Fitting a small binder to a phage DprA superfamily protein

The surface covered by the binder in this tutorial is made of helices and neighbouring loops, where tyrosines and aliphatic side chains lie among charged and polar ones. It belongs to a DprA superfamily protein from an unclassified Caudoviricetes phage, and the sequence used may be just one domain of that protein.

The target sequence: MSTVAMFGSARPKPETELYYNTVQAARLLASNGWTIATGGGPGLMEAANVGAKLGCEGSTCSLGYSIYLPFESETNAAVQRDSHHDNFFTRLKQFTDECDAFIALPGGYGTMLEILTVIQLLQVRHMEKKPLILVGNMWHDIMNYASNRMWRDRFISDDEQFFHWNAMTPMDAAERLLRAT

The starting design, a minibinder of 67 residues: MKTVYAFTSIEELEEFQKENFGDSSVNKEDLKKLKPFEAFDEDFGEDYELFAFRLNEDQRNFYLVKR

This is the structural model for those sequences.
Amino acid sequence: MSTVAMFGSARPKPETELYYNTVQAARLLASNGWTIATGGGPGLMEAANVGAKLGCEGSTCSLGYSIYLPFESETNAAVQRDSHHDNFFTRLKQFTDECDAFIALPGGYGTMLEILTVIQLLQVRHMEKKPLILVGNMWHDIMNYASNRMWRDRFISDDEQFFHWNAMTPMDAAERLLRAT
Amino acid sequence: MKTVYAFTSIEELEEFQKENFGDSSVNKEDLKKLKPFEAFDEDFGEDYELFAFRLNEDQRNFYLVKR
């Protein structure tokens, strides 16, 4: 059984194209036997958990690695099994220990932290090679610029520039993951 | 690139359909029968696909997706 982490913004509403595409991407992955793990919050995390539950009908394939902080939303209703964390670091450890692949949807600093955590563990080989797929031009531009600058100024070596694959949409990422496995 | 229109009520979907495609062709009762986390996929004329699901008692999501 394979588990994919789907990271992403808590902000997109169900009325957005990005939310819809995320639901359908997670639905496709779950219908093909993937378990989906998110941070358990709203927005794209909810979209991924909704898609997972729709795709695996009656099975358990929708996981939340939730963190409860004062004044935060409760775990979204599409999570079938929730692991509660008191801090970001134990949650990050669960993602990297338990997931076989990672899809980073558009998002803010929390999503960037997750991306960089996966990249760092791959770089130092504290995690076996696993797919990391970045969705959308924002992540592509950010990570491409950062990697080229660190490489150009000799802060990383030639073989440390690229740890990820690029996809334009959540559905493209899901299809790419399915082809690779 | 697909064009996606999104709605959160049957009434919004019907209004969009009436304004853009003439008479409503969706079966309102079939859409009302969706259970939480149940999905509905249906052709919507020649050019669109309707995807619908229900998140909870009070929330339904509808998407018209251009083929």

All structures and binding effects here are computed predictions, and none is a measurement. Each trial edits the current lead, meaning the best design so far, and is compared with it. We begin with the starting design, which the modelling cannot place on the target with confidence, so none of its residues has a known partner.

If you try F51L and Y63M, replacing aromatic residues in the binder's third and fourth strands, what would you expect for binding? The prediction is a decline. The variant also lacks a reliable position on the target, so there are no contacts to explain the result, and both edits are dropped.

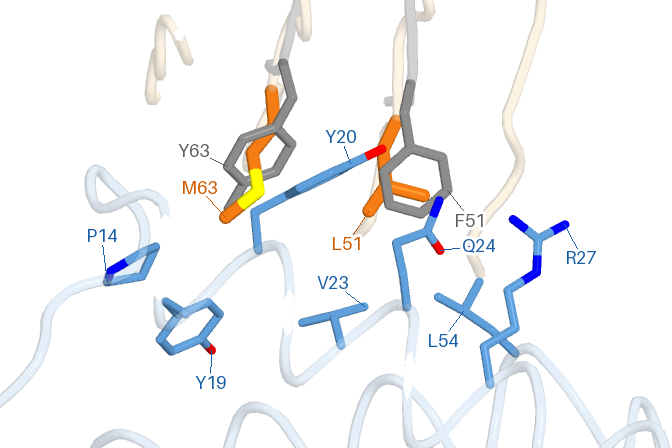
The F51L and Y63M edits near target residues including Pro14, Tyr20, Val23 and Gln24, with old side chains in gray, new ones in orange and the target's residues in blue. These views use one predicted model apiece and draw its polar contacts as dashes; the discussion ignores those that don't recur across predictions.

Q59L and N61S exchange two amides in the fourth strand for a hydrophobic side chain and a small hydroxyl-bearing one. How does this variant compare with the current lead in predicted affinity? It falls short. Its placement is still uncertain, and we cannot tell which edit is responsible. Neither is kept.

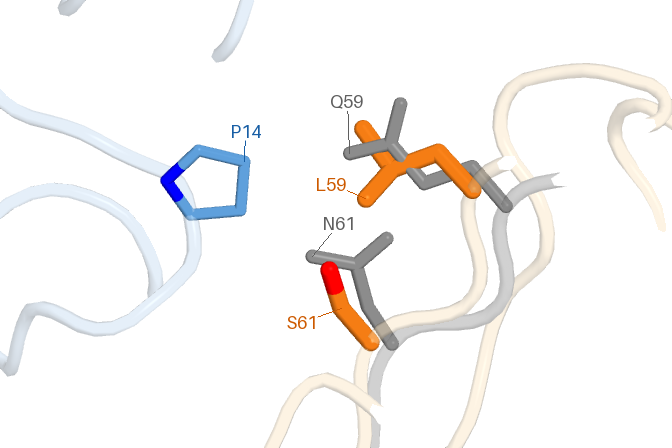
The N61S and Q59L edits, with target Pro14.

F37H in the second strand, with F51D and L55N in the third, makes three hydrophobic positions polar or charged. Is this variant predicted to hold the target more tightly? Seemingly not; its grip loosens. Giving up hydrophobic surface could be costly, but with no dependable model of the complex that is only a guess. The starting design stays.

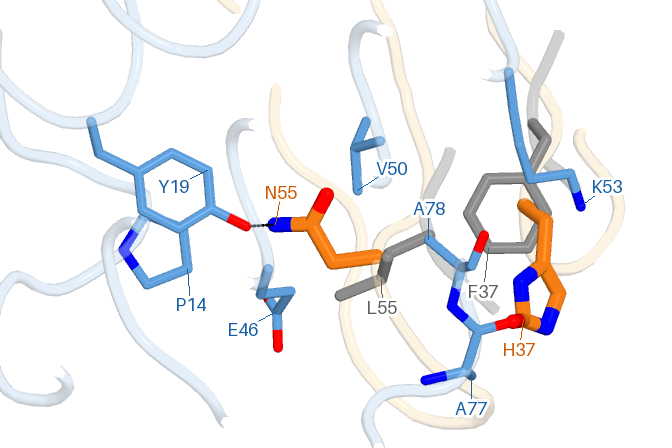
The F37H and L55N edits, with target residues including Val50, Lys53, Ala77 and Ala78.

Suppose you make only F37G, removing that second-strand side chain altogether. What would you anticipate? Essentially no change in predicted binding. The new Gly37 just grazes target Leu54, a contact that brings no clear advantage, and the edit is not carried forward.

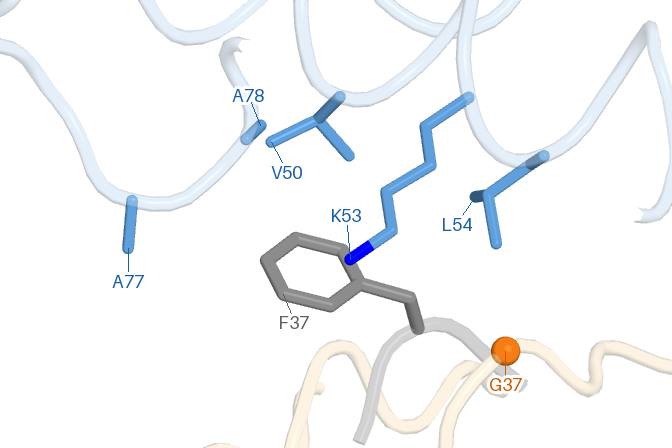
The F37G edit, with target Val50, Lys53, Leu54, Ala77 and Ala78.

Now F37G is combined with L31I in the binder's second helix and Y63F in its fourth strand. Where does the predicted affinity stand against the current lead? Below it, with no trustworthy placement on the target. Since F37G alone is about neutral, suspicion falls on the other edits or on the combination. All three are discarded.

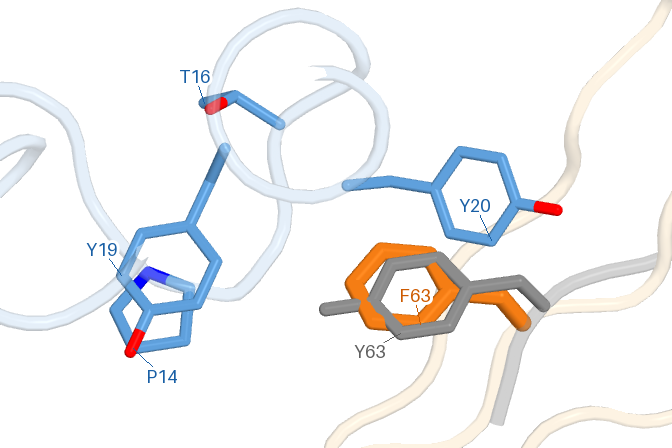
The Y63F edit, with target Pro14, Thr16, Tyr19 and Tyr20.

A6G removes a methyl group from the first strand, while Q59R puts a positive charge on the fourth. Does this pair tighten the modelled grip? Seemingly yes, by a wide margin. The binder now has a defined position, in which Arg59 forms a salt bridge with target Glu46 and Gly6 lightly brushes target Glu15. A long, positive side chain suits an exposed carboxylate and may help anchor the binder, although the two edits are not tested apart. This variant becomes the current lead.

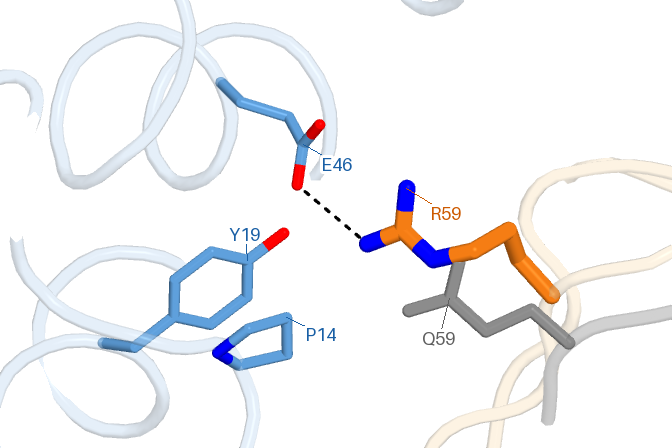
The Q59R edit, with target Pro14, Tyr19 and Glu46.

In this lead, Phe53 on the binder's third strand rests against target Val23, Val50 and Leu54. If you add a hydroxyl with F53Y, what would you expect? Predicted binding declines. Tyr53 keeps Val50 and Leu54 but loses Val23, while binder Phe51 picks up target Arg27. The likely reason is that a patch of valines and leucine offers a hydroxyl no hydrogen-bonding partner, so the ring shifts. Phe53 stays.

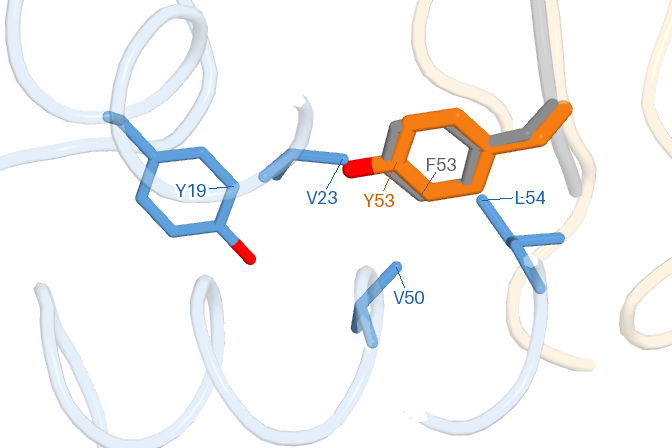
The F53Y edit, with target Tyr19, Val23, Val50 and Leu54.

Binder Phe40, in the second strand, has no lasting contact with the target. How does F40L compare with the current lead? It is predicted to outperform it. Leu40 makes no consistent contact either, so the interface does not explain the gain; an effect on the binder's own packing is one possibility. F40L is carried forward.

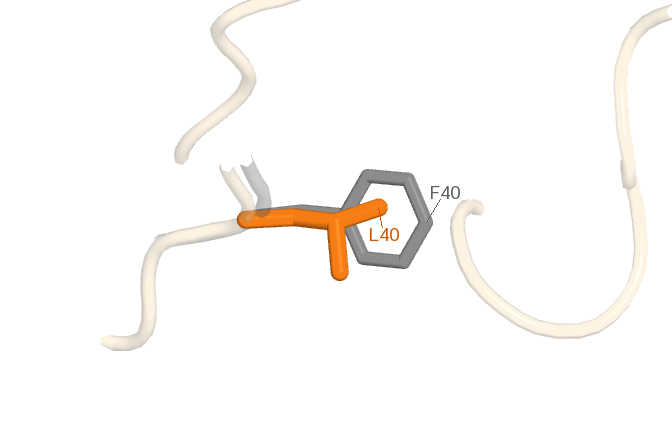
The F40L edit, with no target residue close enough to be drawn.

V4F, D41N and F53M alter three strands at once. Beforehand, binder Val4 touches target Glu17 and Tyr20, binder Asp41 forms a salt bridge with target Arg27, and binder Phe53 sits on the valine and leucine patch. Is the variant modelled to hold on more tightly? Seemingly yes. Phe4 keeps the partners of Val4 and also reaches Thr16, whereas Asn41 gives up the salt bridge. Met53 lies against Val23 and Val50 but no longer Leu54. Elsewhere, binder Leu55 gains Val50 and binder Phe51 loses Val23.

The larger ring and the flexible, nonpolar methionine may fit the surface well enough to outweigh the lost charge pair, but this trial cannot divide the credit. All three edits join the current lead.

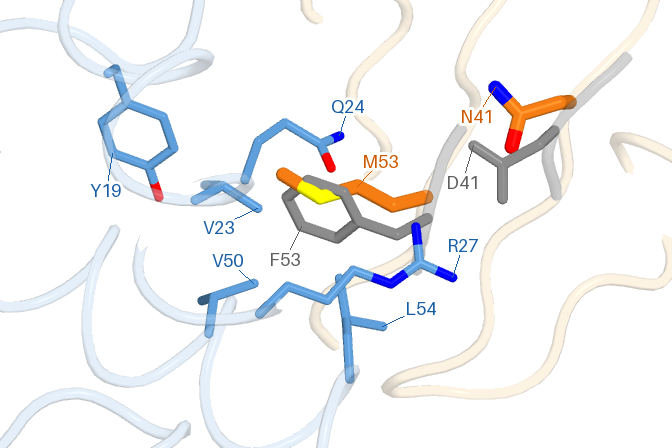
The F53M and D41N edits, with target residues including Val23, Arg27, Val50 and Leu54.

Binder Phe4 now spans target Thr16, Glu17 and Tyr20 from the first strand. What would you anticipate from F4L, which is still hydrophobic but has no ring? A decline in computed binding. Leu4 retains Glu17 and Tyr20 but misses Thr16. Binder Thr8 also loses target Glu15, though binder Tyr63 gains packing against target Pro14. Leucine, like the original valine, appears too small to cover the whole patch, so Phe4 remains.

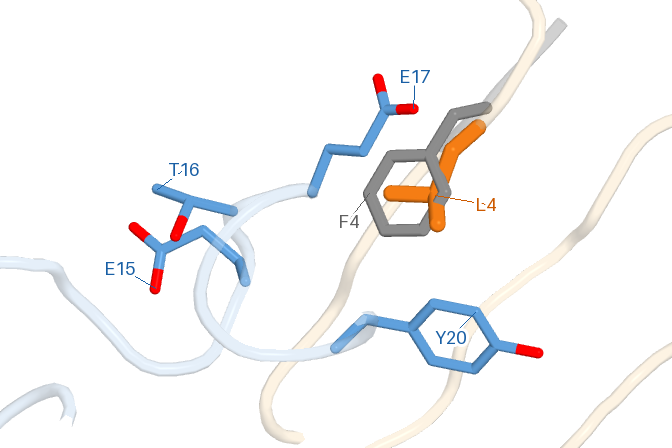
The F4L edit, with target Glu15, Thr16, Glu17 and Tyr20.

F4D replaces that same ring, on the same patch, with a short acidic side chain. How does its predicted affinity compare with the current lead's? It falls far short, and the binder can no longer be placed with confidence. Aspartate offers little surface for packing and would bring a negative charge near target Glu15 and Glu17, which plausibly explains why it fares worse than leucine. The edit is dropped.

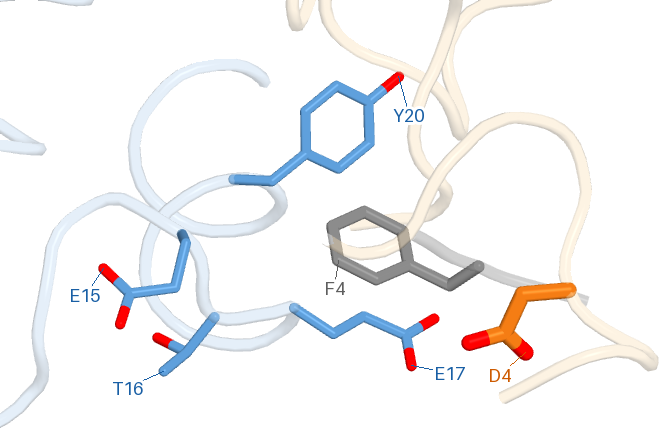
The F4D variant laid onto the earlier design's pose, with target Glu15, Thr16, Glu17 and Tyr20.

Further along the first strand, binder Phe7 makes only glancing contact with target Glu15. Does the polar replacement F7Q give a firmer predicted hold? Seemingly not; the grip loosens greatly, and the modelled placement becomes unreliable. So faint a contact hardly accounts for this. Phe7 may instead support the binder's fold or the position of this strand, and it is retained.

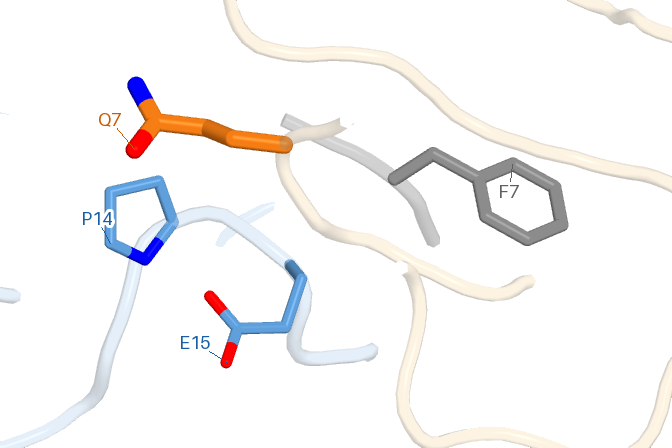
The F7Q variant laid onto the earlier design's pose, with target Pro14 and Glu15.

Asn56, in the binder's third strand, has no regular partner on the target. If you try the longer, negatively charged side chain of N56E, what would you expect? The prediction is an improvement. Glu56 settles against Ala77 in a target loop, and binder Phe37 gains contact with the same alanine. No new salt bridge appears, so reach may matter more than charge here. N56E enters the current lead.

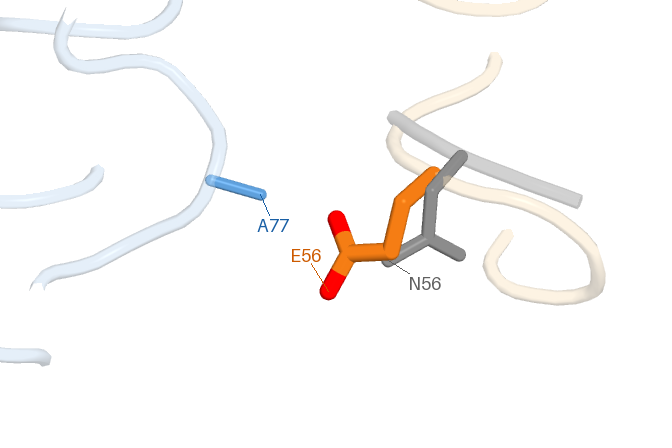
The N56E edit, with target Ala77.

Consider F4V, M53Y and Y63F together. In the current lead, Phe4 covers target Thr16, Glu17 and Tyr20, and Met53 touches target Val23 and Val50. Binder Tyr63 hydrogen-bonds to the backbone of target Pro14 while lying against Glu15 and Tyr20. Where does the variant stand in predicted affinity? Far below the lead. Val4 loses Thr16, Tyr53 trades Val23 for Leu54, and Phe63 keeps its packing but loses the hydrogen bond. Binder Asn61 bonds to the Pro14 backbone instead, yet Thr8 leaves Pro14, and both Phe37 and Glu56 leave Ala77. The changes at positions 4 and 53 echo earlier trials, suggesting that several losses add up. None of the edits is kept.

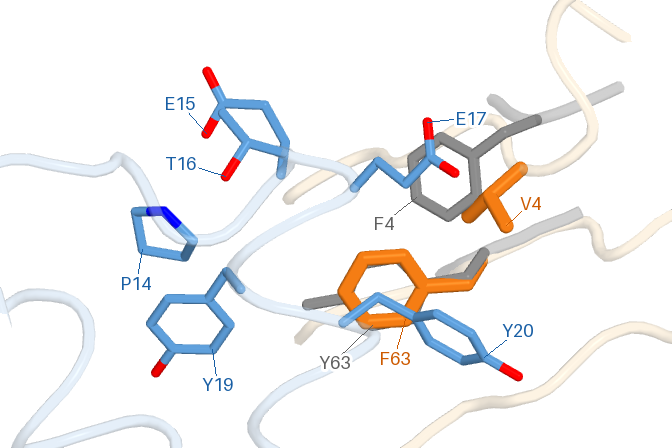
The Y63F and F4V edits, with target residues including Pro14, Glu15, Thr16, Glu17 and Tyr20.

Y63F alone removes just the hydroxyl from the tyrosine that bonds to the target's Pro14 backbone. Is this variant predicted to hold on more tightly? Seemingly not; its grip loosens, though less than with the three edits together. Phe63 still lies against Glu15 and Tyr20, and binder Asn61 again takes up a bond to Pro14, but Thr8 loses Pro14 and Phe37 loses Ala77. The hydroxyl probably helps set the binder's position in a way that the substitute bond cannot. Tyr63 stays.

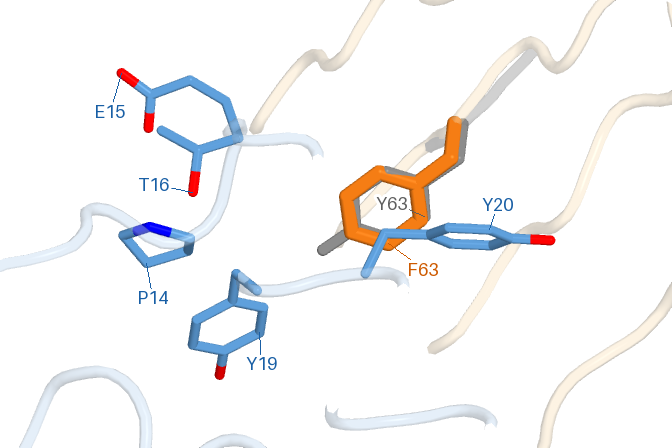
The Y63F edit, with target Pro14, Glu15, Thr16, Tyr19 and Tyr20.

The best design overall is therefore the lead established by N56E, carrying V4F, A6G, F40L, D41N, F53M, N56E and Q59R. It is predicted to bind far better than the starting design, and its interface is modelled with confidence.

Its sequence: MKTFYGFTSIEELEEFQKENFGDSSVNKEDLKKLKPFEALNEDFGEDYELFAMRLEEDRRNFYLVKR

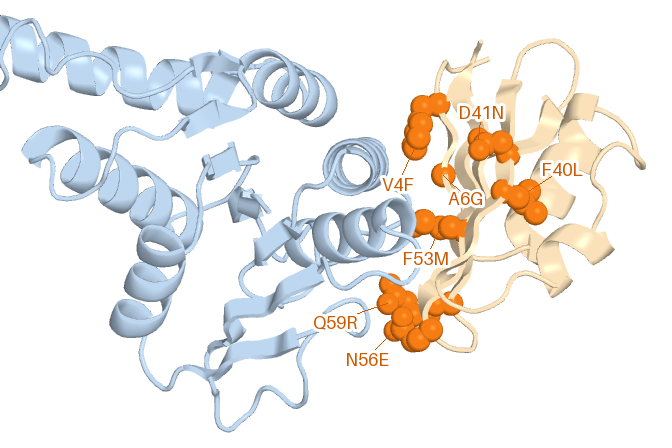
The whole final complex, with the target in pale blue, the binder in pale orange and the side chains that differ from the start as orange spheres.

For this target, the predictions favor a binder whose strands present a largely nonpolar face with well-placed polar anchors. Binder position 4 does best with a large aromatic ring across target Thr16, Glu17 and Tyr20. Position 63 prefers tyrosine, which both packs and hydrogen-bonds to the Pro14 backbone. Position 53 suits a nonpolar side chain, methionine or phenylalanine, against target Val23 and Val50. Arginine at 59 pairs with target Glu46, though it is only tested alongside Gly6, and glutamate at 56 reaches target Ala77.

Other binder residues complete the modelled interface, although the trials do not establish their individual worth. Thr8 meets Pro14 and Glu15, Phe37 meets Lys53, Ala77 and Ala78, and Ala39 meets Leu54. Phe51 lies against Tyr20 and Gln24, Leu55 against Val50, and Val65 against Tyr20.

The predictions argue against a smaller or, especially, an acidic residue at position 4, against tyrosine at 53, and against removing the hydroxyl at 63. They also favor keeping phenylalanine at 7 and using leucine at 40, so do not assume that a residue is unimportant because it has little contact with the target.